The starting design is a 77-residue helical minibinder aimed at the bacterial toxin RelE.

Binder sequence: MFEILEKLMEEYKDEDDTYKELKELFNLVQTPQFKEFLKKEGMTLEQFFEKMEKLPNVGEVLDFIDDILEKYKKAVQ

RelE sequence: MKVHLIKVRSIENYVRDNVQSRKAFETWLSIVKRADWKSPRDIIRTFNSADILGKGSNRVVFKIGGNKYRIICQYYFGKQKVHLFVKWIGTHAFYTKLCNNEEQYFVDIY

Predicted structure:
Amino acid sequence: MKVHLIKVRSIENYVRDNVQSRKAFETWLSIVKRADWKSPRDIIRTFNSADILGKGSNRVVFKIGGNKYRIICQYYFGKQKVHLFVKWIGTHAFYTKLCNNEEQYFVDIY
Amino acid sequence: MFEILEKLMEEYKDEDDTYKELKELFNLVQTPQFKEFLKKEGMTLEQFFEKMEKLPNVGEVLDFIDDILEKYKKAVQ
């Protein structure tokens, strides 16, 4: 199934405010646009370093620009598309702080 | 009755592909042709929106919209 990325404007806004991140997010976006996913396992097959969050959250964390950035998405595998919602974007350091408060499962700023 | 679609359209107004789908459905639900299509599918327009409003998250709502738009397009071909 094709991936329908939702709240993509949040990525554009982040890159505008953090111009050094542009290339890394553009690379990630191009891969997502060409992806064909049938289950969460295919996300890990496409992005080996991605982290499927538990607790029934239906969330995945992607590493962007090596260890520099993180993006949290929530996924829904529909009948025709994978709906992939951008929930949070930030640096690795801010992601660690988020996890210390166990907010990675619930954060929704877009 | 259209409140859920209006709220979704406002929330996703800057998300081109999502907004296009929502607007397409919003226009269709105002036509007698779509009402007749729903009748053939065994529901009223009110029941259609009741089903949509009971879905537990936006992902399921968008998937429901994808499904009904596909079915409608096939029915009018």
């Amino acid at each position: 199934m094709k991936v329908h990325l939702i709240k993509v404007r949040s990525i554009e806004n982040y890159v505008r405010d953090n111009v050094q991140s542009r290339k890394a997010f553009e690379t990630w976006l191009s891969i997502v646009k060409r992806a064909d996913w049938k289950s969460p396992r295919d996300i890990i097959r496409t992005f080996n370093s991605a982290d499927i969050l538990g607790k029934g959250s239906n969330r995945v964390v992607f590493k962007i620009g090596g260890n520099k950035y993180r993006i949290i998405c929530q996924y829904y595998f529909g009948k025709q598309k994978v709906h992939l919602f951008v929930k949070w974007i930030g640096t690795h350091a801010f992601y660690t702080k988020l996890c210390n408060n166990e907010e990675q499962y619930f954060v929704d700023i877009y | 009755m259209f409140e859920i679609l209006e709220k979704l359209m406002e929330e996703y107004k800057d998300e081109d592909d999502t907004y296009k789908e929502l607007k397409e459905l919003f226009n269709l639900v105002q036509t007698p042709q779509f009402k007749e299509f729903l009748k053939k599918e065994g529901m009223t327009l009110e029941q259609f929106f009741e089903k949509m409003e009971k879905l537990p998250n936006v992902g399921e709502v968008l998937d429901f919209i994808d499904d009904i738009l596909e079915k409608y397009k096939k029915a009018v071909q």

The binder sits across two patches. The end of its first helix and the following loop meet RelE's Ile6 to Arg9. Its fifth helix lies over RelE's strand residues Tyr76 and Phe85 and presents aspartates to the target loop carrying Lys79 and Lys81. All structures and outcomes here are computed predictions, and none has been measured. Each mutant is built on the running best and compared with it, and residues belong to the binder unless attributed to the target.

The first mutant changes glutamate 15 to aspartate, glutamate 60 to aspartate and aspartate 66 to histidine. It is a poorer predicted binder than the start. Glu15 hydrogen bonds to the backbone of RelE's Lys7 and Val8, Glu60 rests against target Tyr76, and Asp66 pairs with target Lys81. The mutant has no reliable pose, but shorter acids may fall short of their partners, and histidine gives up a negative charge beside a lysine.

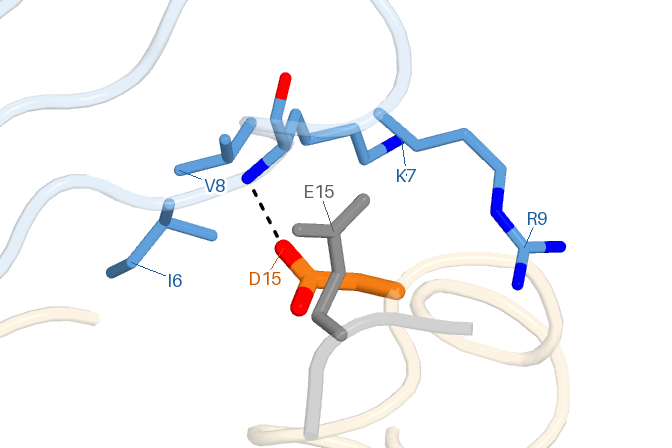
Glutamate 15 to aspartate near RelE's Ile6 to Arg9, with the old side chain gray, the new one orange and target residues blue. Here and below, any dashes link polar atoms that lie close in one sampled model; the description keeps to bonds found in a majority of the models.

Changing aspartate 17 to glutamate and glutamate 70 to histidine improves predicted binding. Both original residues only graze the target. Glu17, in the second helix, now hydrogen bonds to RelE's His4 and lies against it, plausibly thanks to its extra methylene, while His70 in the fifth helix settles against target Gln80. Asp63 also gains a salt bridge to RelE's Lys79 and contact with its His83, though Asp14 loses a backbone hydrogen bond to target Arg9. Both edits are carried forward.

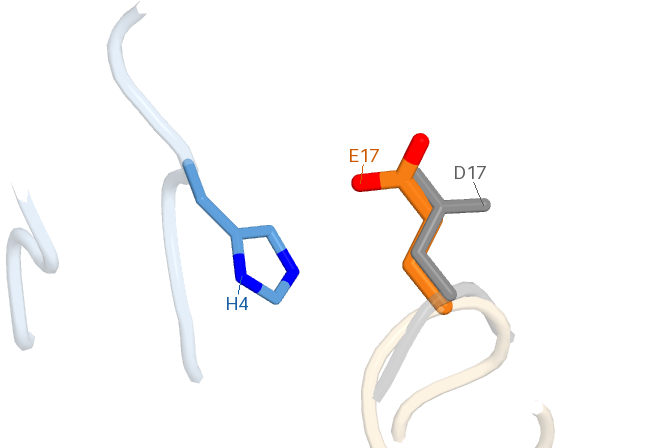
Aspartate 17 to glutamate beside RelE's His4.

With aspartate 14 to tyrosine and aspartate 66 to alanine, the design is far less likely to bind, by the model. In the running best, Asp14 in the loop forms a salt bridge with RelE's Arg9, and Asp66 forms one with target Lys81. Neither replacement is charged, so lost attraction at both patches may be why the mutant cannot be placed with confidence.

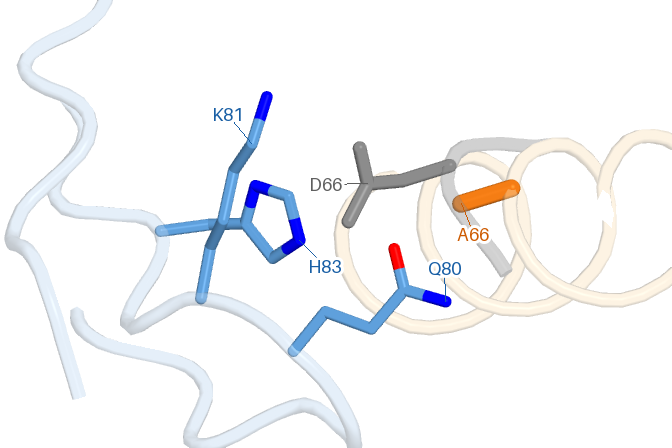
Aspartate 66 to alanine near RelE's Gln80, Lys81 and His83.

Tyrosine 12 to tryptophan, paired with glutamate 17 to asparagine, is predicted to be strongly deleterious. Tyr12, on the first helix, nestles against RelE's Ile6 and Lys7, where a larger ring may not fit. Asparagine is shorter than glutamate and may not reach target His4. No dependable complex emerges to test either idea.

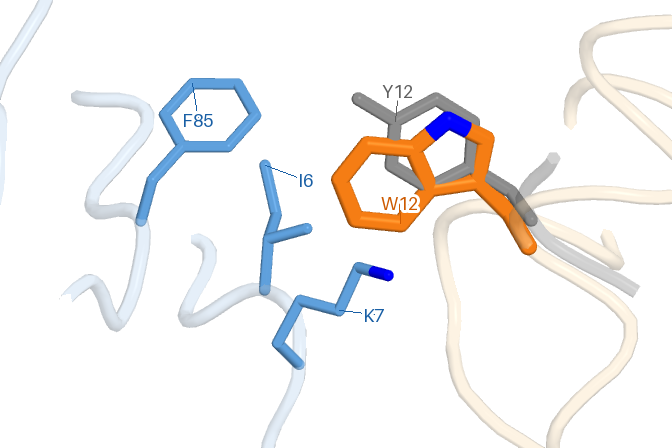
Tyrosine 12 to tryptophan by RelE's Ile6, Lys7 and Phe85.

Next come glutamate 21 to aspartate and aspartate 66 to threonine, and predicted binding is greatly reduced. Glu21, from the second helix, and Asp66 both form salt bridges with RelE's Lys81. This mutant shortens one partner and neutralizes the other, and its placement is uncertain. Every mutant lacking Asp66 has fared badly, which suggests that its charge matters, although it is never edited alone.

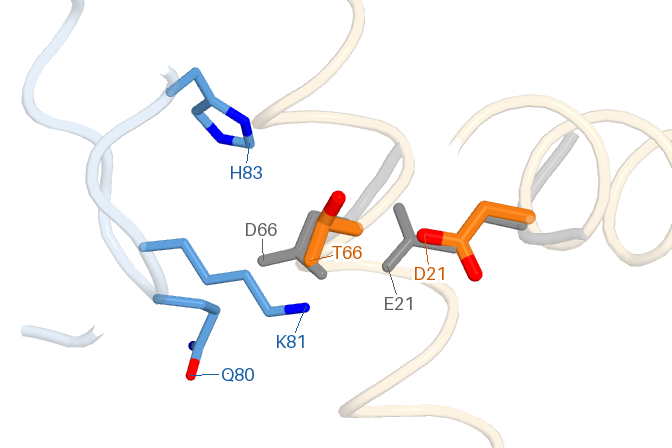
Aspartate 66 to threonine and glutamate 21 to aspartate around RelE's Gln80, Lys81 and His83.

Glutamate 21 to leucine with glycine 59 to phenylalanine gives a far better predicted binder. Gly59, in the fifth helix, hardly touches the target strands, whereas Phe59 lies against RelE's Gln74, Tyr76, His83 and Phe85. Filling this largely aromatic surface with a ring is the likeliest source of the gain, though the two edits are not separated. Leu21 gives up the salt bridge to target Lys81 and only brushes target His4, so that bridge appears dispensable. Elsewhere, Glu15 adds a hydrogen bond to the backbone of RelE's Arg9, and Thr18 meets target His4. This becomes the running best.

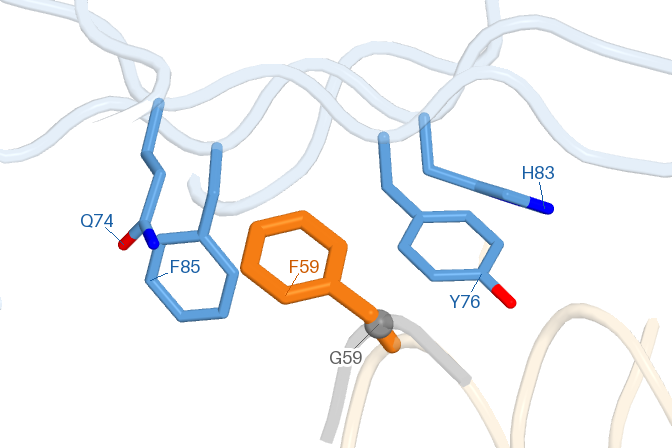
Glycine 59 to phenylalanine among RelE's Gln74, Tyr76, His83 and Phe85.

A mutant combining valine 58 to isoleucine, phenylalanine 59 to proline and histidine 70 to alanine is a far poorer predicted binder. Ile58 makes fuller contact with RelE's Phe85 than valine does, but Pro59 keeps only target Tyr76 and Phe85. Proline also lacks a backbone NH and may distort the helix. Ala70 still touches target Gln80 but loses the hydrogen bond that His70 makes to it, and Asp63 loses its hold on target His83.

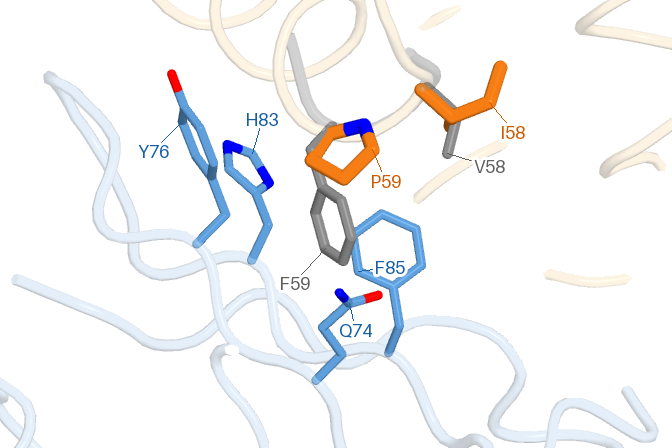
Phenylalanine 59 to proline and valine 58 to isoleucine opposite RelE's Gln74, Tyr76, His83 and Phe85.

When the edits are glutamate 11 to leucine, tyrosine 12 to histidine and phenylalanine 59 to leucine, predicted binding is reduced. Leu59 reaches the same target residues as the ring it replaces, and Leu11 makes a backbone hydrogen bond to RelE's Lys7. His12, however, only skims target Ile6 and Lys7, and Glu15 loses its bond to that lysine's backbone. A looser fit around position 12 could explain the result, as could leucine's smaller, nonaromatic surface at 59.

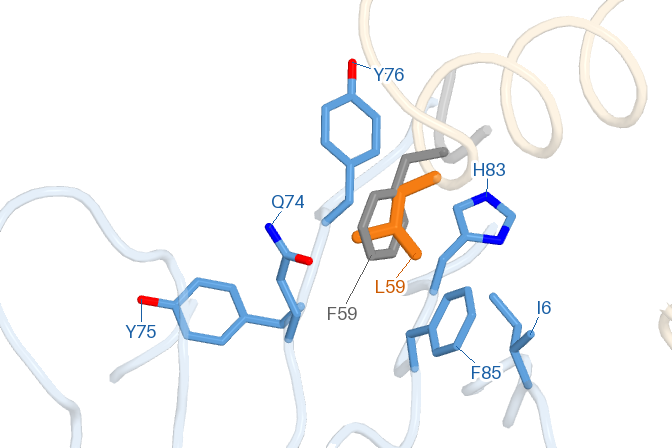
Phenylalanine 59 to leucine facing RelE's Gln74, Tyr76, His83 and Phe85.

Aspartate 14 to glutamate and aspartate 63 to glutamine make the design much less likely to bind, by the model. Asp14 rests against RelE's Arg9, and its replacement keeps the charge. Asp63 is much more involved: it fits against target Tyr76, Gly78 and His83, hydrogen bonds to that histidine, and engages both the backbone and the charged tip of target Lys79. A longer, neutral glutamine probably disrupts this network, though the mutant's pose is too uncertain to show it.

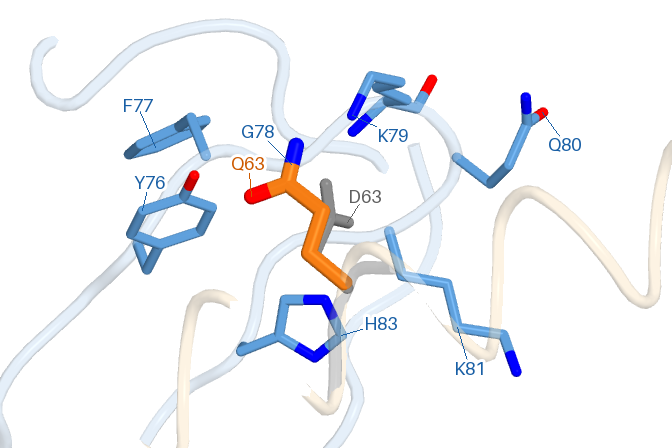
Aspartate 63 to glutamine, laid onto the running best's pose, near RelE's Tyr76, Gly78, Lys79 and His83.

The combination of aspartate 14 to leucine, glutamate 60 to lysine and leucine 62 to serine is predicted to be highly deleterious. It removes the acid beside RelE's Arg9 and reverses the charge beside target Tyr76, which may suit this basic site poorly. Leu62 has only glancing target contacts, but serine could weaken the helix it sits in. The model finds no convincing arrangement for the complex.

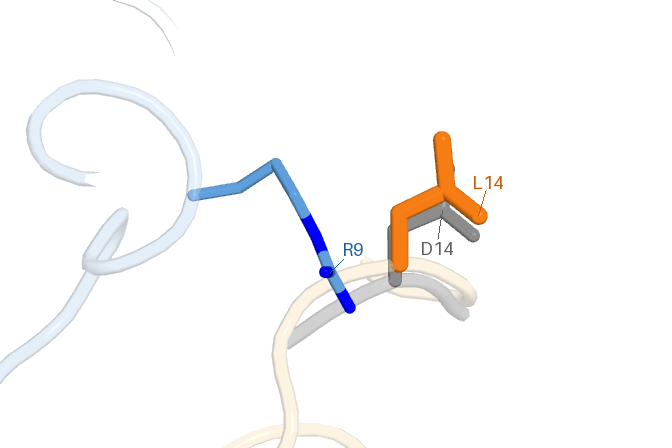
Aspartate 14 to leucine next to RelE's Arg9.

Another mutant carries glutamate 53 to arginine, phenylalanine 59 to proline and histidine 70 to alanine, and its predicted binding is sharply reduced. Position 53, in the fourth helix, has no consistent target contact with either side chain. Once again Pro59 loses RelE's Gln74 and His83, Ala70 loses the hydrogen bond to target Gln80, and Asp63 parts from target His83. The repeated pattern points to the proline and alanine pair without dividing the blame between them.

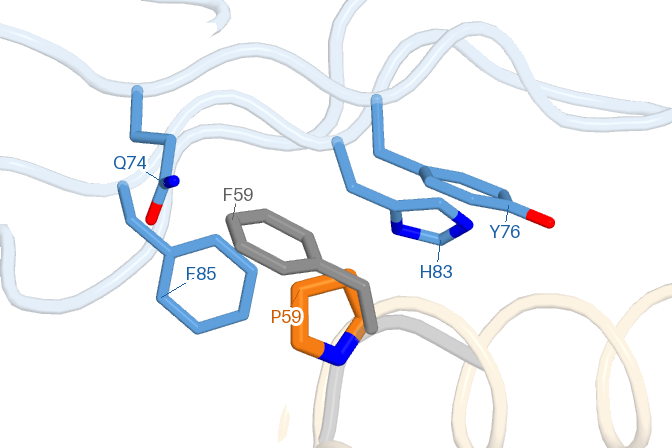
Phenylalanine 59 to proline with RelE's Gln74, Tyr76, His83 and Phe85.

Editing glutamate 17 to valine, aspartate 63 to glutamate and aspartate 67 to glutamate yields a much poorer predicted binder. In the running best, Glu17 lies against RelE's His4, while Asp67 touches target Lys79 and hydrogen bonds to target Gln80. The mutant has no trustworthy pose even though 63 and 67 stay acidic, so side-chain length may matter along this target loop. Valine, a relatively poor helix former, could also contribute.

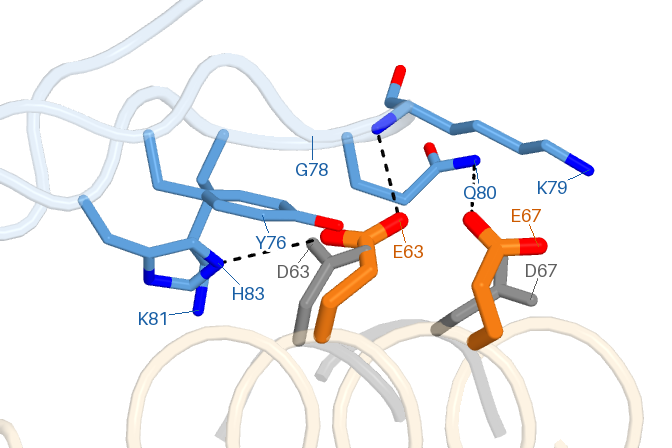
Aspartate 63 to glutamate and aspartate 67 to glutamate along RelE's Gly78 to Lys81 and His83.

Leucine 62 to glutamine, aspartate 63 to tryptophan and aspartate 67 to glutamine together leave predicted binding greatly reduced. Tryptophan cannot reproduce the salt bridge from Asp63 to RelE's Lys79 and is probably too bulky for that spot. Gln67 removes another nearby negative charge, and Gln62 makes a hydrophobic position polar. These are inferences from the old contacts, since the new ones cannot be reliably modelled.

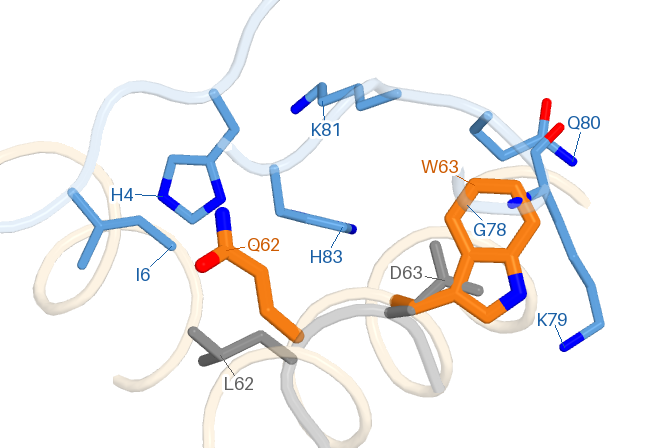
Aspartate 63 to tryptophan and leucine 62 to glutamine, laid onto the running best's pose, near RelE's His4, Ile6, Lys79 and His83.

With aspartate 14 to leucine, leucine 21 to isoleucine and histidine 70 to phenylalanine, the mutant is less likely to bind, by the model. Ile21 gains contact with RelE's His4, but Leu14 scarcely reaches target Arg9. Phe70 still lies against target Gln80, yet its ring cannot make histidine's hydrogen bond. Hydrophobic side chains seem a poor trade opposite these polar target residues.

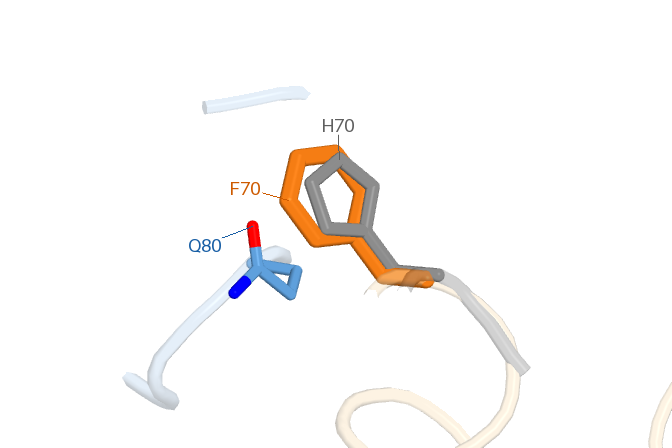
Histidine 70 to phenylalanine beside RelE's Gln80.

Phenylalanine 34 to glycine, glutamate 53 to arginine and valine 58 to isoleucine are jointly predicted to be beneficial. Ile58, larger by one carbon, rests on RelE's Phe85 where valine only grazes it. Positions 34, in the third helix, and 53 have no lasting target contact before or after, so contacts cannot explain any part they play. The isoleucine is a plausible contributor but is not isolated. All three edits join the running best.

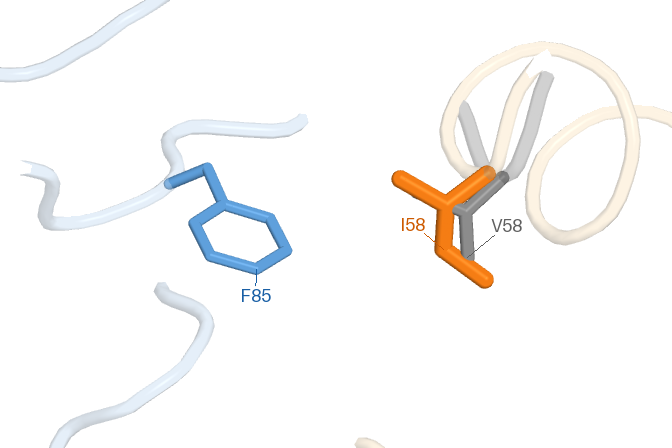
Valine 58 to isoleucine next to RelE's Phe85.

Changing leucine 62 to lysine and aspartate 67 to glutamate produces a far poorer predicted binder. Leu62 lightly touches RelE's His4, Ile6 and His83, and a lysine there may bring a positive charge into partly sheltered surroundings. Glu67 may overshoot the contacts that aspartate makes with target Lys79 and Gln80. The model cannot settle on a pose for this mutant.

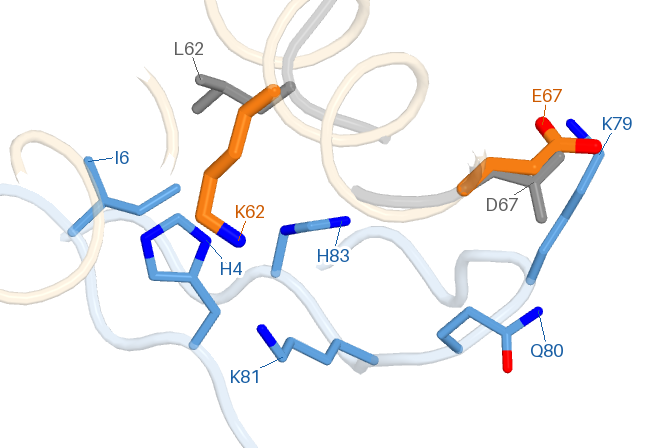
Aspartate 67 to glutamate and leucine 62 to lysine, laid onto the running best's pose, near RelE's His4, Ile6, Lys79, Gln80 and His83.

Aspartate 67 to glutamine plus histidine 70 to serine is predicted to be deleterious. Gln67 stays against RelE's Lys79, but both positions lose their hydrogen bonds to target Gln80, which the small serine hardly reaches. Asp63 also loses its salt bridge to target Lys79 and its contacts with target His83. Asp66 picks up RelE's Gln80 and His83, apparently without making up the difference.

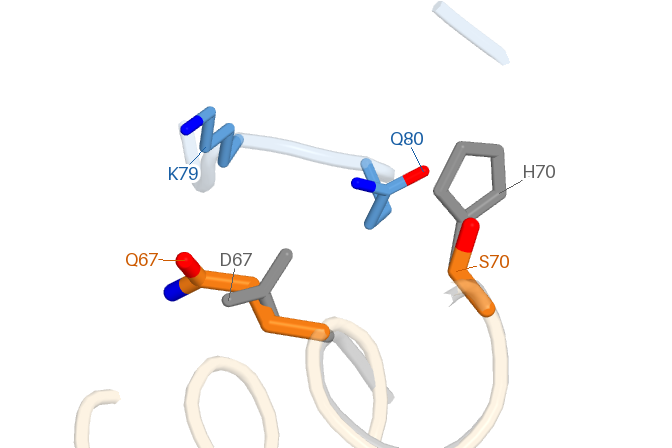
Aspartate 67 to glutamine and histidine 70 to serine by RelE's Lys79 and Gln80.

The best design overall carries aspartate 17 to glutamate, glutamate 21 to leucine, phenylalanine 34 to glycine, glutamate 53 to arginine, valine 58 to isoleucine, glycine 59 to phenylalanine and glutamate 70 to histidine. It is a far better predicted binder than the start, with a confidently modelled interface.

Its sequence: MFEILEKLMEEYKDEDETYKLLKELFNLVQTPQGKEFLKKEGMTLEQFFEKMRKLPNIFEVLDFIDDILHKYKKAVQ

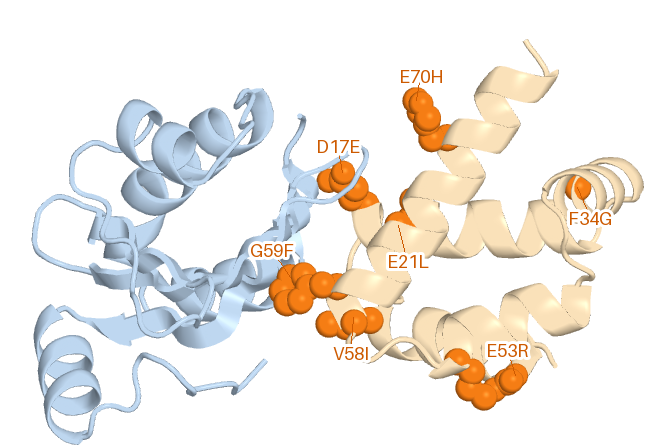
The whole final complex, with RelE pale blue, the binder pale orange and side chains that differ from the start as orange spheres.

Against RelE, the predictions favor a helix that is hydrophobic over the target's strands and acidic along its lysine-bearing loop. That means phenylalanine at 59 for the surface around target Tyr76, His83 and Phe85, with isoleucine at 58 and leucine at 62 alongside. It also means short aspartates at 63, 66 and 67 facing target Lys79 to Lys81, and a hydrogen-bonding histidine at 70 for target Gln80. At the other patch, they favor Tyr12 against RelE's Ile6 and Lys7, Asp14 by its Arg9, Glu15 reaching its backbone, and Glu17 and Thr18 at its His4.

Because the edits come in groups, each individual preference remains an inference. With that caution, the predictions argue against proline at 59, polar residues at 62, lengthening or neutralizing the fifth helix's interface aspartates, and giving up the hydrogen bond at 70.